A methionine, with its long, flexible and greasy side chain, sits among charged and hydrophobic neighbours on a helix of the target, the bacterial plasmid maintenance system killer protein.

Target sequence: MIKSYADKRTEKFATDGKHKSIPSHIIKRALMRLVQIDSATCLNDLCLPSSNHLEGLFGDRKGQSGIRINQQYRVFFIFIGGNAYDVEIVNYY

The binder was a nanobody (VHH), which began as: QLQLVESGGGLVQAGGSMRLSCAASRNIEDDLVGWHRQAPGKQRELVAKIIDEFTRYADSVKGRFTISRDNTKNTVYLQMNSLKVEDTAVYYCAALEISRTQTYWGQGTQVTVSS

All structures and binding effects described here were computed, and only experiments could confirm them. Each step mutated the template, meaning the best binder so far, and was compared with it. Numbering runs sequentially along each chain and follows no antibody scheme. The starting binder could not be placed reliably on the target, so its contacts were unknown.

## Step 1: L32I+F54V

A leucine in CDR1 and a phenylalanine in CDR2 were both replaced by beta-branched residues. The variant ranked lower and had no dependable pose that could explain why.

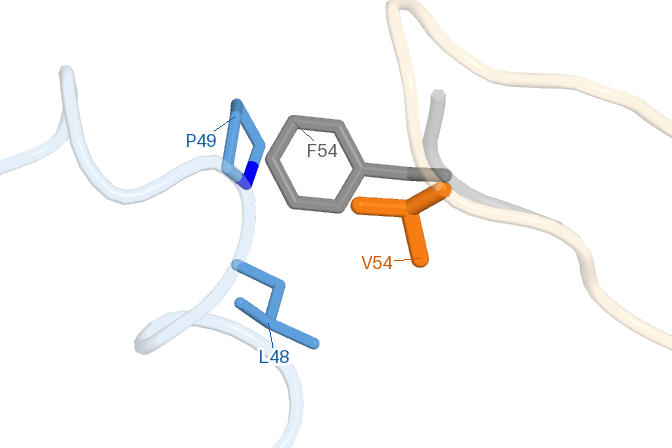
F54V near target L48 and P49, with the old binder overlaid on the new pose, the old side chain gray, the new one orange and target residues blue. Throughout, dashed lines are the polar contacts of just the one model drawn; the description keeps to bonds found in a majority of the models.

## Step 2: D52L+L96N+I98Y

CDR2 lost a negative charge, while two aliphatic CDR3 residues became an amide and an aromatic. This combination underperformed in silico, and its placement remained uncertain.

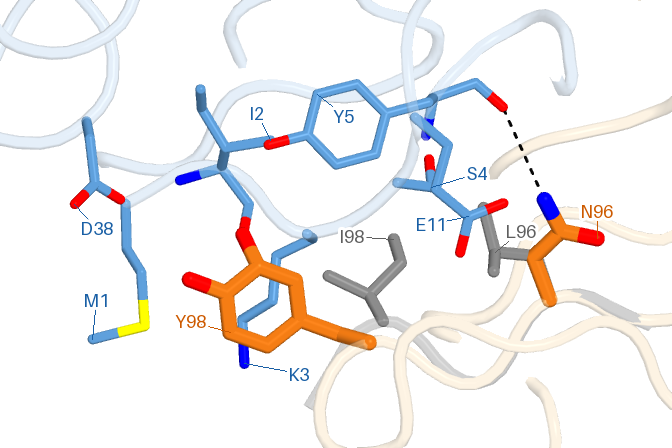
I98Y and L96N near target M1, Y5, E11 and D38, with the old binder overlaid on the new pose.

## Step 3: E53Y

A CDR2 glutamate gave way to tyrosine. The modelled interaction got weaker, with no trustworthy contacts to interpret.

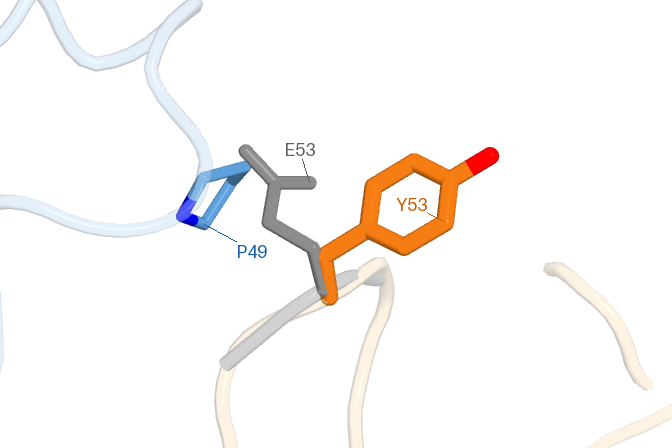
E53Y near target P49, with the old binder overlaid on the new pose.

## Step 4: D52Q

The neighbouring aspartate became a longer, neutral glutamine. The design ranked below the template and still lacked a settled pose.

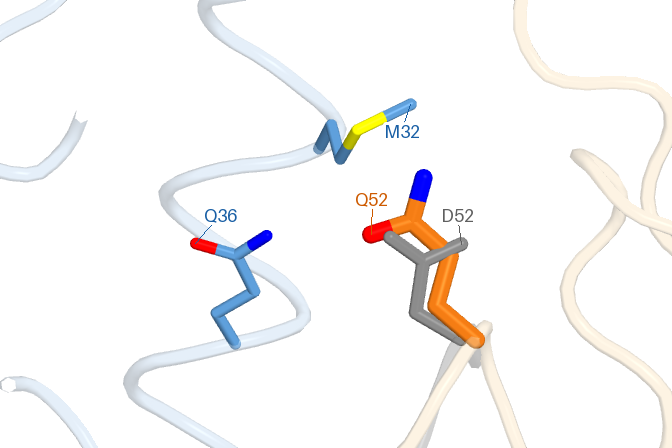
D52Q near target M32 and Q36, with the old binder overlaid on the new pose.

## Step 5: E29V+L96N

These mutations made CDR1 more hydrophobic and CDR3 more polar. Together they underperformed in silico, for reasons the uncertain structure could not reveal.

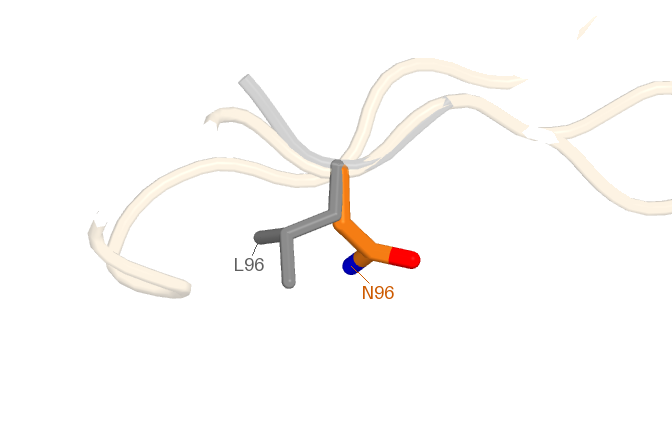
L96N, with the old binder overlaid on the new pose and no target residue close enough to draw.

## Step 6: L32Y+K49R+F54S

CDR1 gained an aromatic ring, while CDR2 lost one and exchanged lysine for arginine. Predicted binding weakened, and the binding mode stayed unresolved.

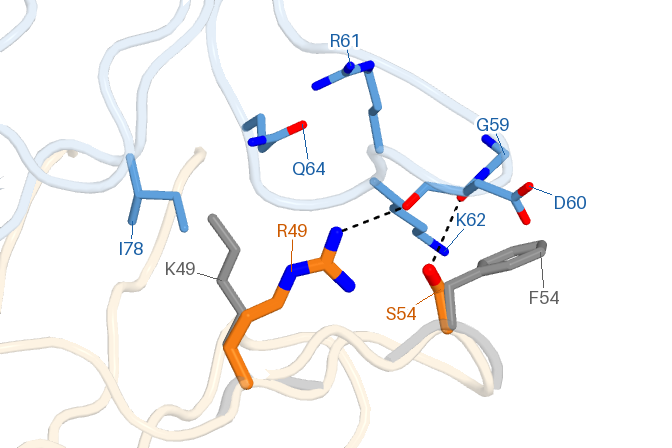
F54S and K49R near target D60, R61 and K62, with the old binder overlaid on the new pose.

## Step 7: T55I

A CDR2 threonine became isoleucine, keeping its branched shape but losing its hydroxyl. The variant ranked higher and became the template.

The binder now had a credible pose, although its I55 only grazed target V35 and S39. Such light contact hardly explains the gain, so isoleucine may have acted by favoring a suitable CDR2 conformation.

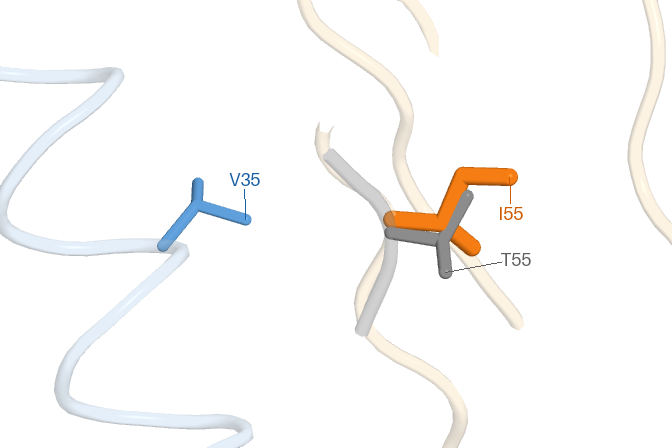
T55I beside target V35.

## Step 8: D30S+I51G+L96M

In the template, D30 in CDR1 formed a salt bridge with target K28, I51 in CDR2 lay against target M32 and V35, and L96 in CDR3 rested on target G17. Replacing all three made the modelled interaction far weaker.

The pose became unreliable. Serine cannot form a salt bridge and glycine offers no side chain to bury, so either could have been costly, but their effects were not separated.

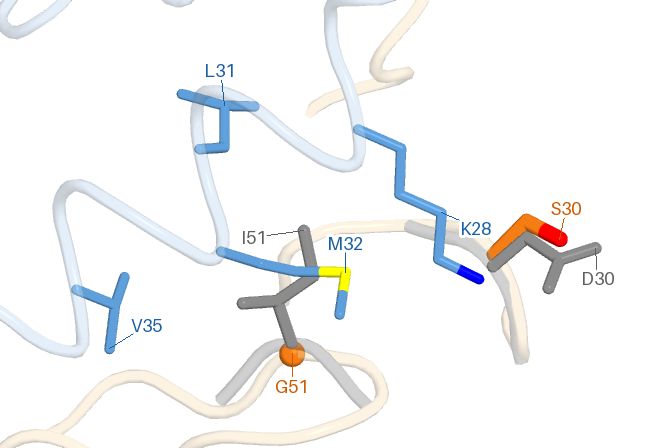
I51G and D30S overlaid on the earlier pose, with target K28, L31, M32 and V35.

## Step 9: E53Y

Tyrosine was tried again in place of binder E53, which had no persistent target contact. The design ranked far lower and lost its defined pose. No lost contact accounts for this, though a bulky ring beside binder F54 may have crowded the loop.

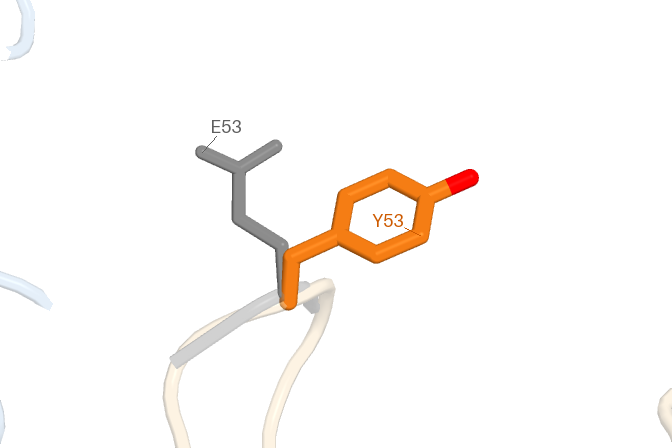
E53Y overlaid on the earlier pose, with no target residue close enough to draw.

## Step 10: K49L+F54L+L96Y

Binder K49 brushed target V35 and D38, binder F54 spread across target M32, V35, Q36 and P49, and binder L96 met target G17. The triple mutant underperformed by a wide margin in silico.

It could no longer be placed with confidence. Losing the broad phenylalanine ring is one plausible cause, as are the lost positive charge and the added bulk in CDR3.

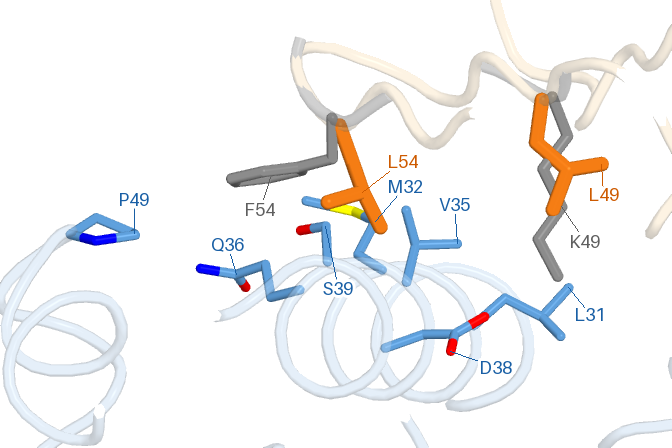
F54L and K49L overlaid on the earlier pose, with target M32, V35, Q36, D38 and P49.

## Step 11: D52E

Binder D52, which paired with the charge of target K28 and touched target M32, was lengthened by a methylene. The modelled interaction got stronger, and the mutation was kept.

E52 preserved those contacts and also lay against target K28, while binder K49 gained a salt bridge to target D38. The extra reach probably let CDR2 settle more comfortably along the helix.

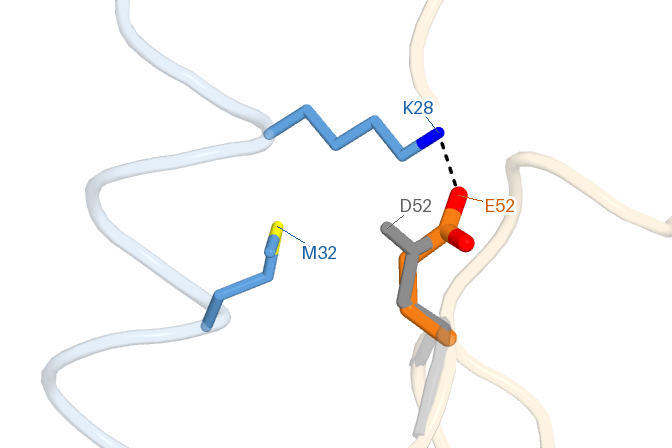
D52E with target K28 and M32.

## Step 12: I98V

In CDR3, I98 nestled against target I27, K28 and L31. Trimmed to valine, it outperformed the template in silico and was carried forward.

V98 held on to target I27 and K28 but no longer reached L31. The smaller side chain may have fitted with less strain, a reminder that more contact is not always favored.

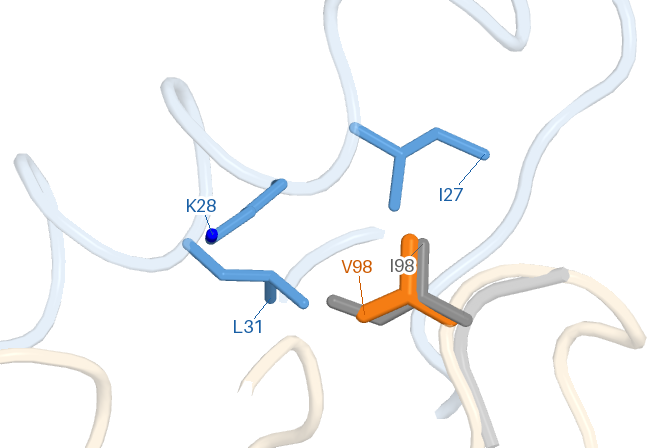
I98V with target I27, K28 and L31.

## Step 13: F54A

This mutation removed the CDR2 ring that covered target M32, V35, Q36 and P49. The variant ranked far lower.

Alanine reached only target V35, and a new contact between binder I51 and target K28 did not compensate. Leaving a largely hydrophobic patch less covered was the likely cost.

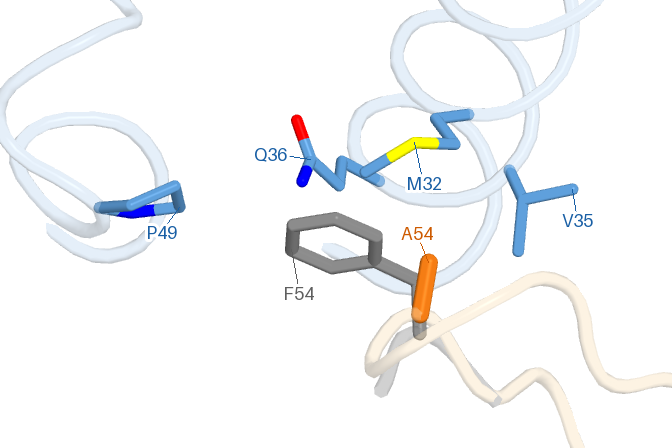
F54A with target M32, V35, Q36 and P49.

## Step 14: E53Y+F54A+R56A

Within CDR2, E53 had no lasting partner, F54 covered the patch from target M32 to P49, and R56 lay against target D38 and S39, engaging D38 through a salt bridge and a hydrogen bond to its backbone. With all three replaced, the design ranked higher and became the template.

Binder Y53 now covered target M32 and P49, A54 touched target V35, and A56 met target S39. Binder I51 again reached target K28. The tyrosine seems to have taken over part of the phenylalanine's job, with alanine making room, which would explain why E53Y and F54A each fared poorly alone. R56A was never isolated, however, and may have contributed too.

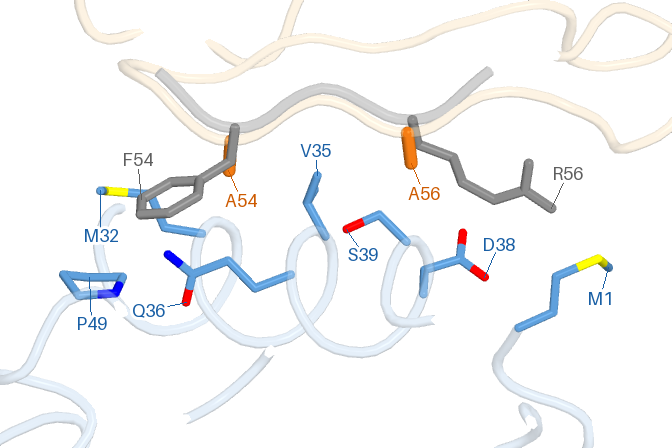
F54A and R56A with target M32, V35, Q36, D38, S39 and P49.

## Step 15: I28V+E52Q

Binder I28 in CDR1 made no sustained contact, whereas binder E52 touched target M32 and K28 and formed a salt bridge with the latter. Predicted binding strengthened, and both mutations entered the template.

V28 stayed off the interface, Q52 retained only target M32, and binder A56 gained contact with target D38. The salt bridge was apparently dispensable here, but the contacts do not show which mutation helped. Glutamine had ranked lower in step 4, so its value may depend on its surroundings.

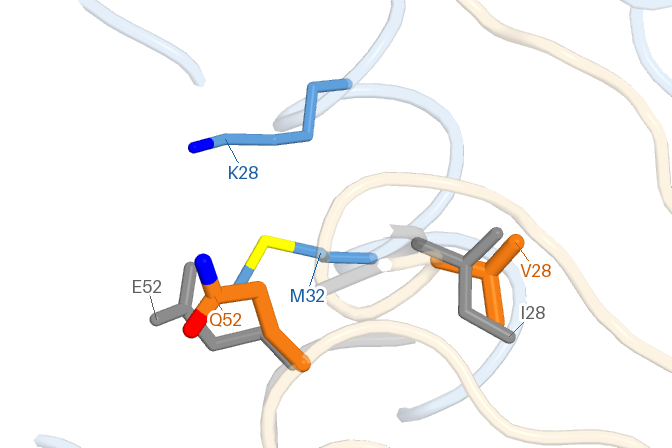
E52Q and I28V with target K28 and M32.

## Step 16: T101Y

T101 in CDR3, which leaned on target K18, was enlarged to tyrosine. The modelled interaction got weaker. Y101 kept target K18 and added target I27, so the contacts alone do not explain the decline, though the ring may have been awkward to accommodate.

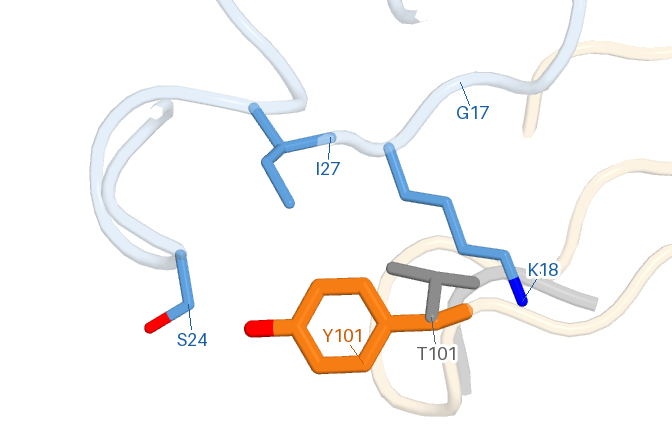
T101Y with target G17, K18, S24 and I27.

## Step 17: L32F+A56G+L96V

Binder L32 sat against target L31, A56 against target D38 and S39, and L96 against target G17. This set, spanning all three CDRs, ranked far below the template.

F32 reached target G17 as well as L31, but G56 only skimmed target V35 and S39, and V96 scarcely met target D16 and G17. Binder I51 also lost target V35. Elsewhere, binder Q52 reached target K28, and hydrogen bonds formed from the binder's I55 backbone to target S39 and from its T103 to target K18. Looser packing seems to have outweighed these gains.

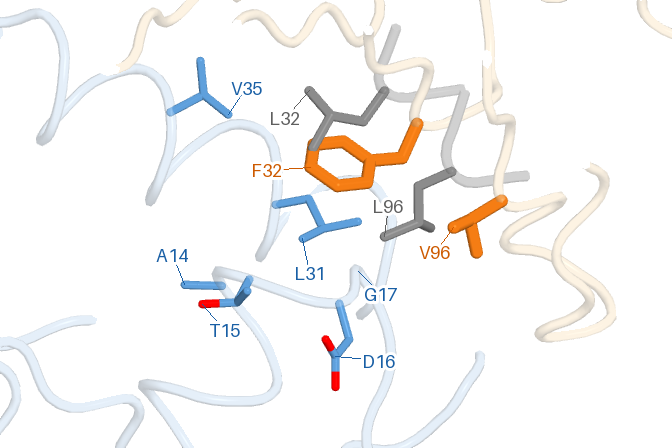
L32F and L96V with target D16, G17, L31 and V35.

## Step 18: Y53P+A54P+T101V

Prolines replaced binder Y53, which covered target M32 and P49, and A54, which touched target V35, while valine replaced binder T101 beside target K18. The variant underperformed severely in silico.

No reliable pose remained. Consecutive prolines may have distorted CDR2 as well as removing its ring, although the valine's share is unknown.

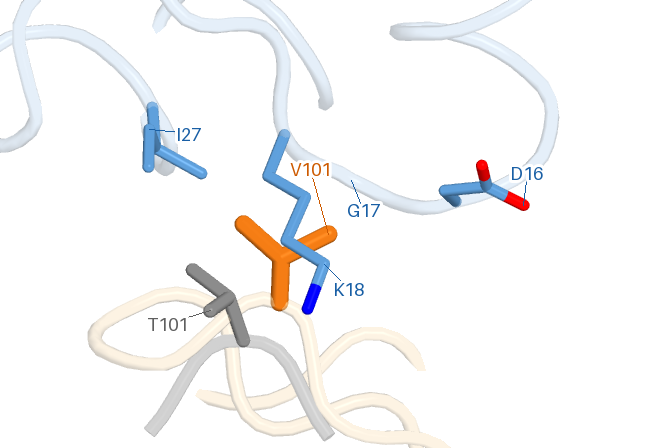
T101V overlaid on the earlier pose, with target D16, G17, K18 and I27.

## Step 19: Y53N+T101I

The binder's tyrosine over target M32 and P49 became asparagine, and its threonine beside target K18 became isoleucine. The ranking was essentially unchanged, so the template stayed.

N53 made only glancing contact with target M32. I101 spread over target G17, K18 and I27, while binder L96 lost target G17. A gain in CDR3 may have offset a loss in CDR2, but neither mutation was tested alone.

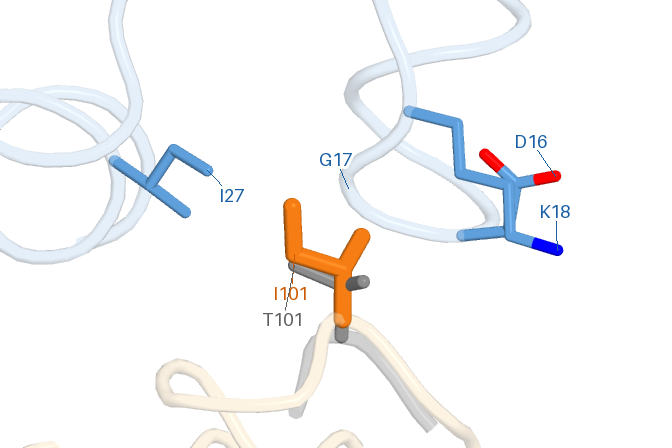
T101I with target D16, G17, K18 and I27.

## The final design

The best design came from step 15 and ranked far higher than the start. Relative to that sequence, it carried I28V+D52Q+E53Y+F54A+T55I+R56A+I98V, and its interface was predicted with confidence.

Final sequence: QLQLVESGGGLVQAGGSMRLSCAASRNVEDDLVGWHRQAPGKQRELVAKIIQYAIAYADSVKGRFTISRDNTKNTVYLQMNSLKVEDTAVYYCAALEVSRTQTYWGQGTQVTVSS

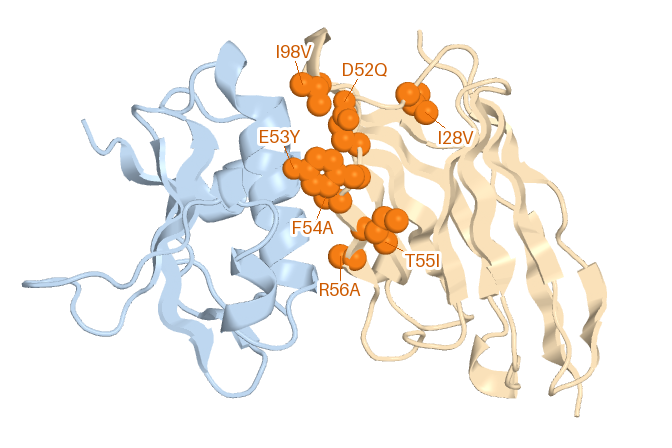
The final complex, with the target pale blue, the binder pale orange and side chains that differ from the start as orange spheres.

## What this target wants

The predictions favor hydrophobic cover over target L31, M32, V35 and P49, supplied by binder L32, I51, Y53 and A54. They favor an aromatic ring at binder position 53 or 54, but not both, and isoleucine at 55, with which a credible pose first appeared. In that pose, glutamate or glutamine at binder position 52 suited target M32, and alanine sufficed at 56.

Around this core, the favored design matched charges, pairing binder D30 with target K28 and binder K49 with target D38, while framework D59 touched target M1. CDR3 did well with modest side chains: L96 on target G17, V98 on target I27 and K28, and T101 on target K18.

The predictions argue against tyrosine at binder position 101 and against cutting F54 to alanine on its own. Glycines or prolines in CDR2, and replacements of binder D30, L32, K49 or L96, also look risky, although that evidence came only from combined mutations.